# Reading a nanobody interface on a FAD-binding domain

The target is the FAD-binding PCMH-type domain of UDP-N-acetylenolpyruvoylglucosamine reductase from *Phenylobacterium zucineum*, an enzyme of bacterial cell wall synthesis. The site spans helices and neighbouring loops, and the binder, a 125-residue nanobody, approaches it mainly through CDR3, with help from CDR1. Every structure and binding outcome here comes from computer prediction, not laboratory measurement.

Target sequence: RVGGPADVIFLPEDEDDLAAFLKALPAEVPVTVLGVGSNTLVRDGGVDGVVIRLGKAFAKVEPRGEGRLYAGAAALDAVVAREAGKAGIAGLEFYRGVPGTIGGALVMNAGCYGAETKDVLVEAYALTRAGERLTLSNADLGYSYRKSARAAAEPLIFLGALFEGRPDDPAAIEARMAEITERREKTQPI

Starting nanobody: QVQLVESGGGSVQAGGSLRLSCAASGNIDRIYMMGWFRQGPGKEREGVASISTRDGQAYYTDSVKGRFTISQDNAKNTIYLQMNSLKPEDTAMYFCAGADVYFEDVDVQNNYEYWGRGTQVTVSS

The two are predicted to dock like this:
Amino acid sequence: RVGGPADVIFLPEDEDDLAAFLKALPAEVPVTVLGVGSNTLVRDGGVDGVVIRLGKAFAKVEPRGEGRLYAGAAALDAVVAREAGKAGIAGLEFYRGVPGTIGGALVMNAGCYGAETKDVLVEAYALTRAGERLTLSNADLGYSYRKSARAAAEPLIFLGALFEGRPDDPAAIEARMAEITERREKTQPI
Amino acid sequence: QVQLVESGGGSVQAGGSLRLSCAASGNIDRIYMMGWFRQGPGKEREGVASISTRDGQAYYTDSVKGRFTISQDNAKNTIYLQMNSLKPEDTAMYFCAGADVYFEDVDVQNNYEYWGRGTQVTVSS
């Protein structure tokens, strides 16, 4: 029996596996989604219902041509910035300064250094709690400062997103990311 | 800019031990995570263990917990993988990897920027 107060950890193999699991899961069972390597909540105490831990299948980062880049929800923001720069895609450098994953960034409109997720997002891909696929435009997410109205109104499980930046020289992009790295190191308490 | 060189691979009978080494050189000041991956015959490459270079916190995939230990010697810029109670299933090419970001997972290849060429481990039954 899945559901009730027992802790269950589900590690979906891919998006189809996750969707099938959600479709089979009774609607009353609570679901909590953790990003890759984010198991502190489970270690420090129980969580009611099912914990979904998104693994490497959800951490892909793939250039898609014409200044576009796909990133899975479990991909680290800093890794997305790095890979965008290697592909000559400017505009995502700010993710070098954002802790966490793309899934978190989609929920929070995460940003720094004068840029945020809404500035570069084309569309996000999600499942409803019932396991139904959604494609959400930038406008559908209802972004304001550190908030998505859509994500706040409905429990969504983000799968990934498509971003768009501008063509630029990879060396210039790398220089901008190095500057962001330097700022982070100067302002961090260590 | 960063180079990783593995050593210590070889052939051993089941139940035996091996110790892998990975020496890092170049611009290593910003390497926050290092780890070991492996790729067995006909299998996808998978994470084995990782370690934070800053505080030594180690993470392991479930199949090696209790048998493998990752460690580091910061004076030599080297990490190690002590592999005990080896099984034929541990046969793989083992790769050292490094990353300029911190994370607690073991098995996300995209987190790592730098990779060694690998060292073969063969465990006979």

Numbering runs sequentially along each chain, without an antibody scheme. Each mutation is made in the nanobody, on the best design so far, and judged against that design.

## CDR3 and CDR1 against the target's helices

Q: Is predicted binding preserved in the p.Asn110Val variant?

A: No, it's reduced. In CDR3, Asn110 hydrogen bonds to the backbone of target Ala59, and through its own backbone to target Arg82. Valine's side chain cannot hydrogen bond, but this variant has no reliable pose, so the cause stays open.

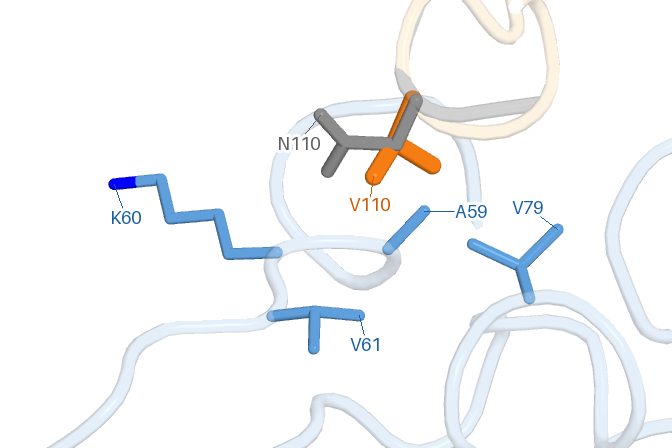
p.Asn110Val overlaid on the earlier pose near target Ala59, Val61 and Val79, with the old side chain gray, the new one orange and target residues blue. Dashes in these pictures mark polar contacts in a single prediction; the description keeps to bonds found in a majority of the models.

Q: How would p.Glu113Ile change the modelled interaction?

A: It would weaken it. Glu113, in CDR3, rests against target Arg82 and forms a salt bridge with target Lys86. The variant cannot be placed with confidence, but isoleucine plausibly suits these basic neighbours less well than an acid does.

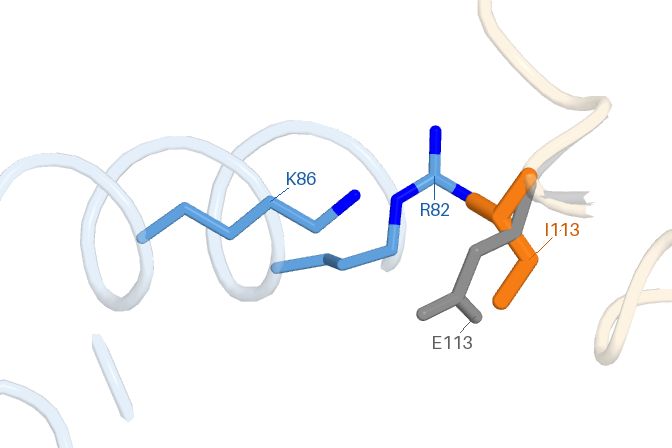
p.Glu113Ile overlaid on the earlier pose near target Arg82 and Lys86.

Q: Would p.Arg30Thr be a step backward?

A: Yes, predicted binding worsens, and the pose becomes uncertain. Arg30, in CDR1, lies against target Thr181 and pairs with target Glu185. Short, neutral threonine presumably cannot replace that reach or charge.

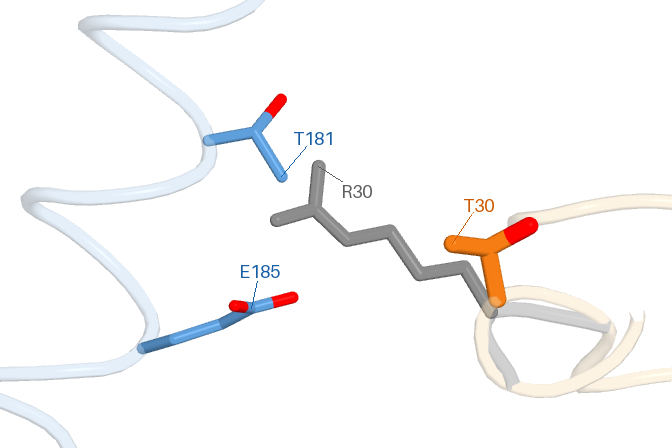
p.Arg30Thr overlaid on the earlier pose near target Thr181 and Glu185.

Q: What is the expected binding outcome of p.Glu113Gln?

A: Probably diminished binding, without a dependable pose. Glutamine keeps glutamate's shape but drops its charge, which suggests that the attraction to target Lys86 and Arg82 matters.

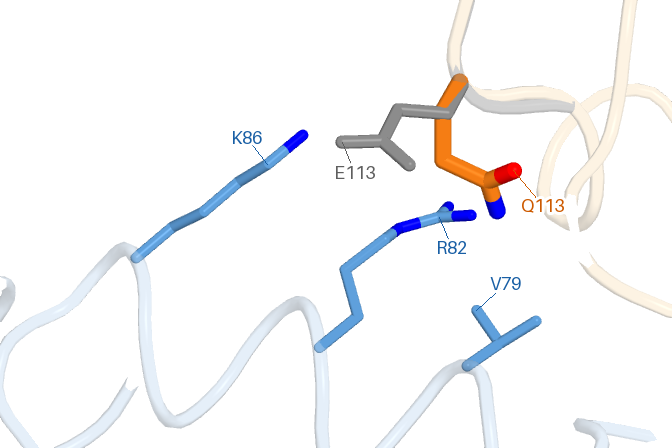
p.Glu113Gln overlaid on the earlier pose near target Val79, Arg82 and Lys86.

Q: Is the p.Glu113Arg variant predicted to bind worse than the best design so far?

A: Yes, worse. No convincing pose emerges, though a positive charge beside target Arg82 and Lys86 would likely be repelled. The starting design still stands.

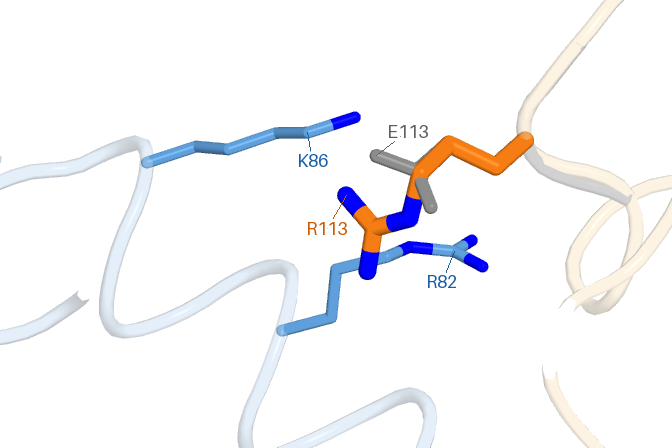
p.Glu113Arg overlaid on the earlier pose near target Arg82 and Lys86.

## The edges of the interface

Q: What happens to predicted binding in the p.Tyr102Arg variant?

A: It goes up sharply, and the mutation is kept. Neither tyrosine nor arginine holds a steady target contact from this CDR3 position, so contacts do not explain the gain. An effect on loop shape or overall charge is possible.

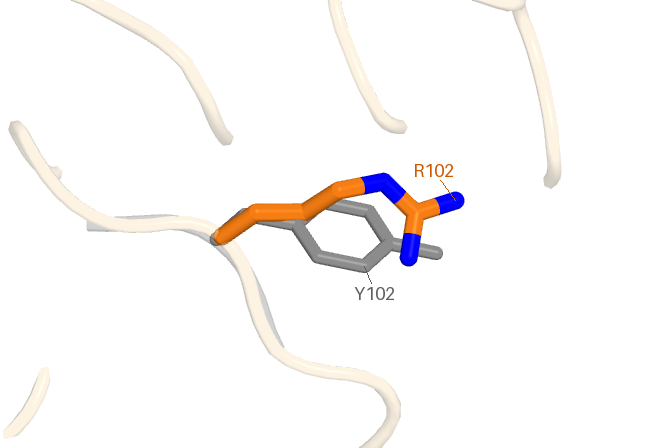
p.Tyr102Arg, with no target residue close enough to be drawn.

Q: Is modelled binding preserved in the p.Tyr32Ile variant?

A: Preserved and improved, so Ile32 is carried forward with Arg102. In CDR1, Tyr32 only grazes target Glu185, and isoleucine makes no lasting contact. The ring seems dispensable, but why replacing it helps is unclear.

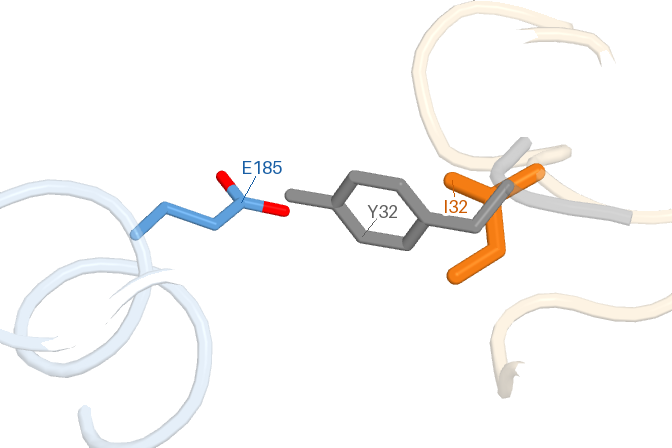
p.Tyr32Ile near target Glu185.

## CDR3 beside the target's Arg82

Q: How would p.Asn111Ile change the predicted interaction?

A: It would weaken it greatly, leaving no trustworthy pose. Asn111, which initially lay against target Leu76, now makes a backbone hydrogen bond to target Arg82. Isoleucine branches close to the backbone and may disfavor the conformation that bond needs.

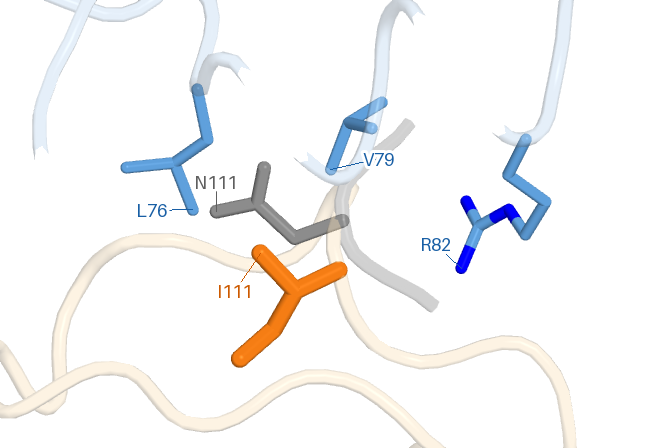
p.Asn111Ile near target Leu76, Val79 and Arg82.

Q: Would p.Tyr112Asp be a step backward?

A: Yes, predicted binding worsens considerably, and the pose is unresolved. Tyr112 only brushes target Arg82, too little to explain the loss. Its ring may support CDR3 in a way that a small acid cannot.

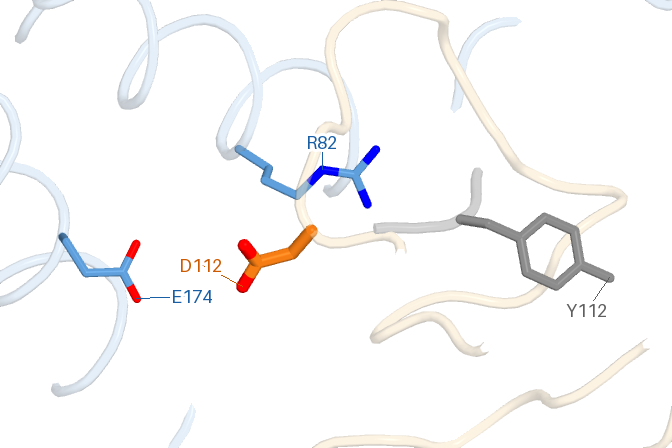
p.Tyr112Asp overlaid on the earlier pose near target Arg82 and Glu174.

Q: What is the expected binding outcome of p.Asn110Gly?

A: Probably unchanged binding, and the mutation is not kept. Glycine loses the hydrogen bond to target Ala59 but retains the backbone bond to target Arg82. Salt bridges appear from binder Arg30 to target Glu174 and from binder Asp100 to target Arg82. They may compensate, or the Ala59 bond may be worth little.

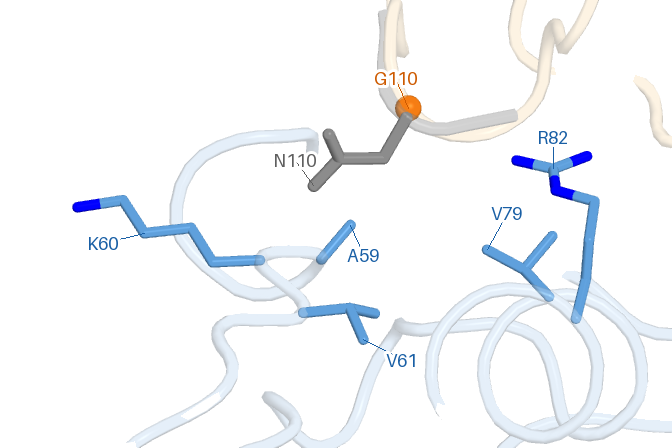
p.Asn110Gly near target Ala59, Val61, Val79 and Arg82.

Q: Is the p.Asn110Asp variant predicted to bind worse than the best design so far?

A: Yes, worse. Like glycine, aspartate loses the bond to target Ala59 and keeps the one to target Arg82, which also gains a salt bridge with binder Asp100. The difference may be the cost of placing a charge beside the target's nonpolar Val61 and Val79.

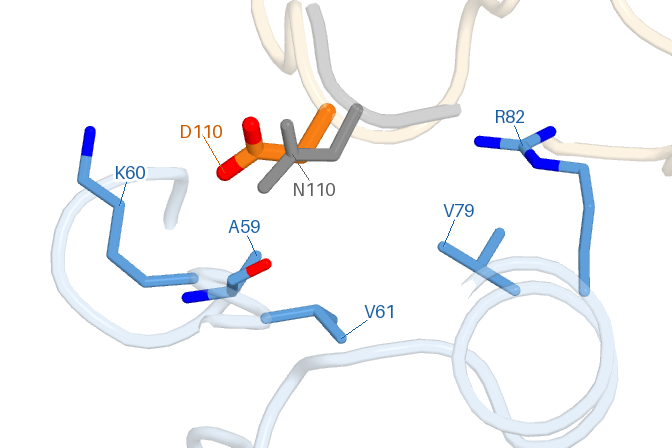
p.Asn110Asp near target Ala59, Val61, Val79 and Arg82.

## CDR3 positions 102 to 104

Q: What happens to predicted binding in the p.Arg102Met variant?

A: It goes down. In the best design so far, Arg102 skims target Leu76 and Ile190, whereas methionine skims only Leu76. A backbone hydrogen bond between binder Asp100 and target Arg96 also disappears. Since arginine outperforms both tyrosine and methionine, its charge may help indirectly.

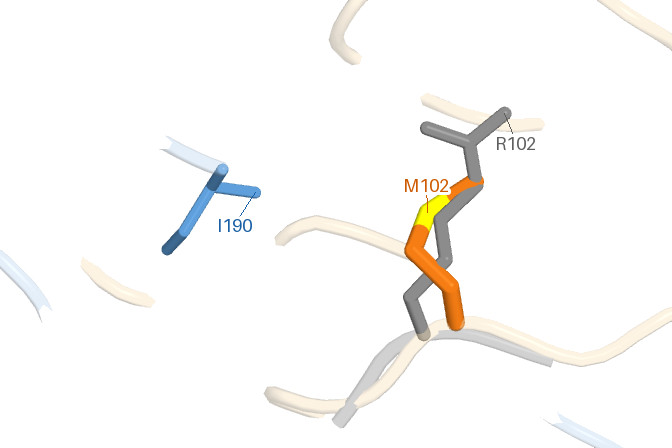
p.Arg102Met near target Ile190.

Q: Is modelled binding preserved in the p.Glu104Met variant?

A: No, it's greatly reduced, with no reliable pose. Glu104 has no persistent target contact, so the contacts offer no explanation. Its charge might steady the loop or attract target Arg53 from a distance.

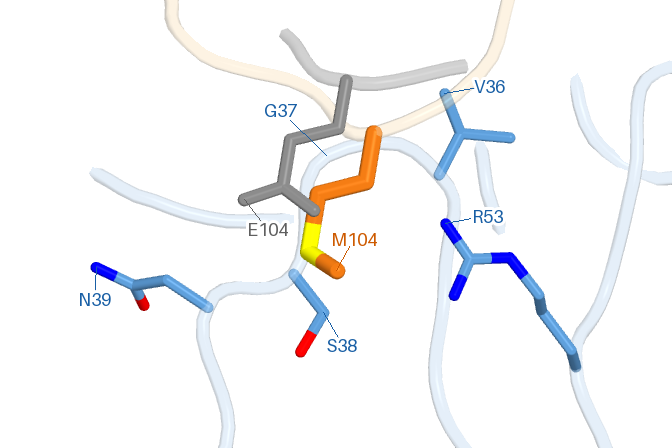
p.Glu104Met near target Val36, Asn39 and Arg53.

Q: How would p.Phe103Trp change the predicted interaction?

A: It would weaken it markedly. Both rings sit against target Leu76, and binder Asn111 gains contact with target Val79. However, the hydrogen bonds from binder Asp100 to target Arg96 and binder Asn110 to target Ala59 vanish, suggesting that the larger ring displaces the loop.

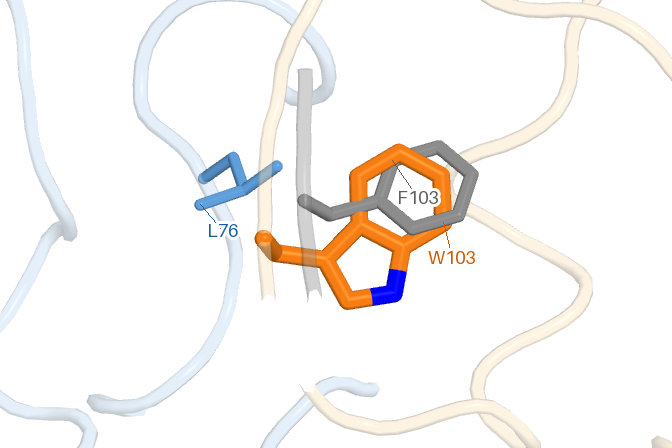
p.Phe103Trp near target Leu76.

Q: Would p.Phe103Ile be a step backward?

A: Yes, predicted binding worsens. Isoleucine is hydrophobic too, but loses the steady contact with target Leu76. With tryptophan apparently too bulky and isoleucine too short, phenylalanine looks well sized.

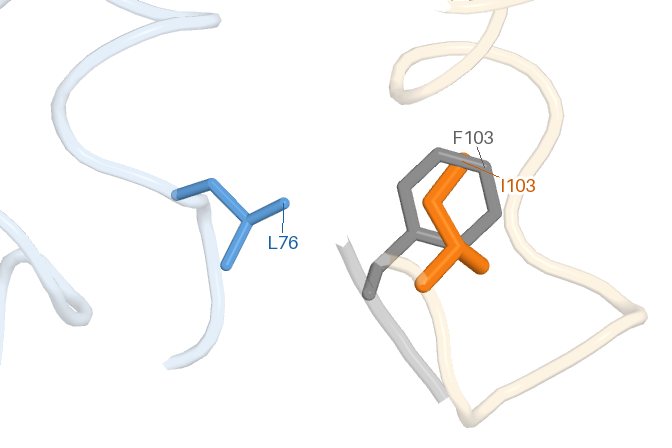
p.Phe103Ile near target Leu76.

## CDR3 from the target's Lys56 loop to its Arg82 helix

Q: What is the expected binding outcome of p.Glu113Tyr?

A: Probably diminished binding. By now Glu113 lies against target Arg82 without the Lys86 salt bridge. Tyrosine keeps that packing, while binder Asn110 loses its bond to target Ala59. Every replacement tried here removes the negative charge, so packing alone seems insufficient.

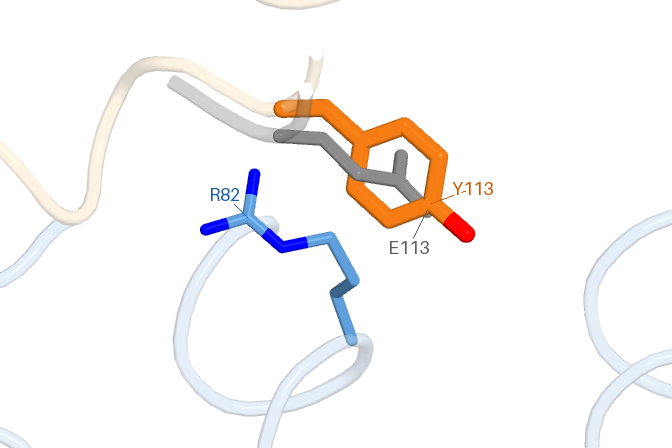
p.Glu113Tyr near target Arg82.

Q: Is the p.Asp107Tyr variant predicted to bind worse than the best design so far?

A: Yes, worse. Asp107 nestles against target Lys56 and forms a salt bridge with it, while tyrosine merely brushes target Lys56 and Arg53. Binder Asp100 and Asn110 also lose their bonds to target Arg96 and Ala59. The charge pair probably anchors this stretch of CDR3.

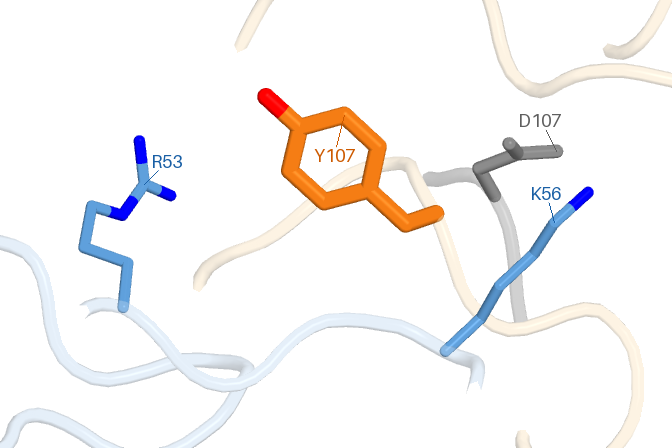
p.Asp107Tyr near target Arg53 and Lys56.

Q: What happens to predicted binding in the p.Asn110Val variant of the best design so far?

A: It goes up, and the mutation is kept. Valine gives up the bond to target Ala59, retains the backbone bond to target Arg82, and settles against target Val61, Val79 and Glu83, a largely nonpolar spot that plausibly suits it. The same mutation lowered predicted binding in the starting design. Arg102, Ile32 or both may allow a pose in which valine fits, but these variants cannot say which.

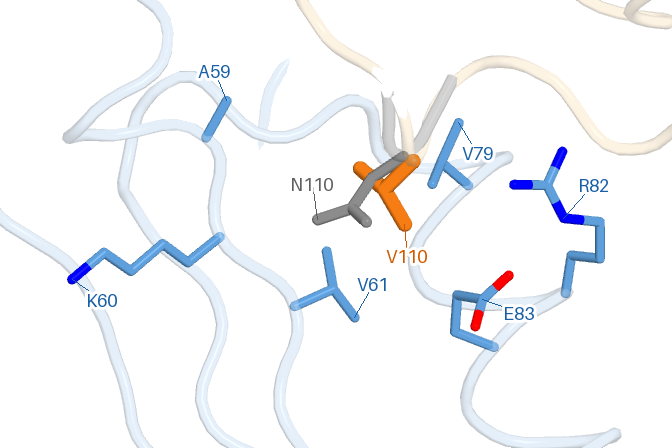
p.Asn110Val near target Ala59, Val61, Val79, Arg82 and Glu83.

## The whole interface

The best design overall carries p.Tyr32Ile, p.Tyr102Arg and p.Asn110Val. Its predicted binding is far better than the starting design's, although the modelled interface is only moderately confident.

Final nanobody: QVQLVESGGGSVQAGGSLRLSCAASGNIDRIIMMGWFRQGPGKEREGVASISTRDGQAYYTDSVKGRFTISQDNAKNTIYLQMNSLKPEDTAMYFCAGADVRFEDVDVQVNYEYWGRGTQVTVSS

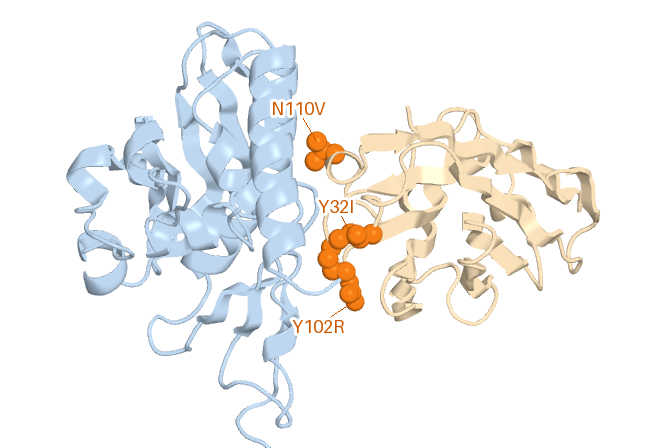
The final complex, with the target pale blue, the binder pale orange and the side chains that differ from the start as orange spheres.

The predictions favor a CDR3 that meets the target's basic residues with acids: Asp107 at Lys56, Glu113 against Arg82, and Asp100 in a salt bridge with Arg96, though Asp100 itself is untested. They favor closely fitted hydrophobic side chains in between: Phe103 on target Leu76, the likewise untested Val108 on target Lys56 and Ala59, and Val110 against target Val61 and Val79. The backbones of binder residues 110 and 111 both hydrogen bond to target Arg82.

Away from the main contacts, they favor Arg102 and Ile32, and Val110 helps only in the design that already has both. Binder Arg30, Glu104, Asn111 and Tyr112 seem worth keeping, since the one replacement tried at each lowers predicted binding. The changes to avoid are removing the negative charge at 107 or 113, adding one at 110, and making the side chain at 103 larger or smaller.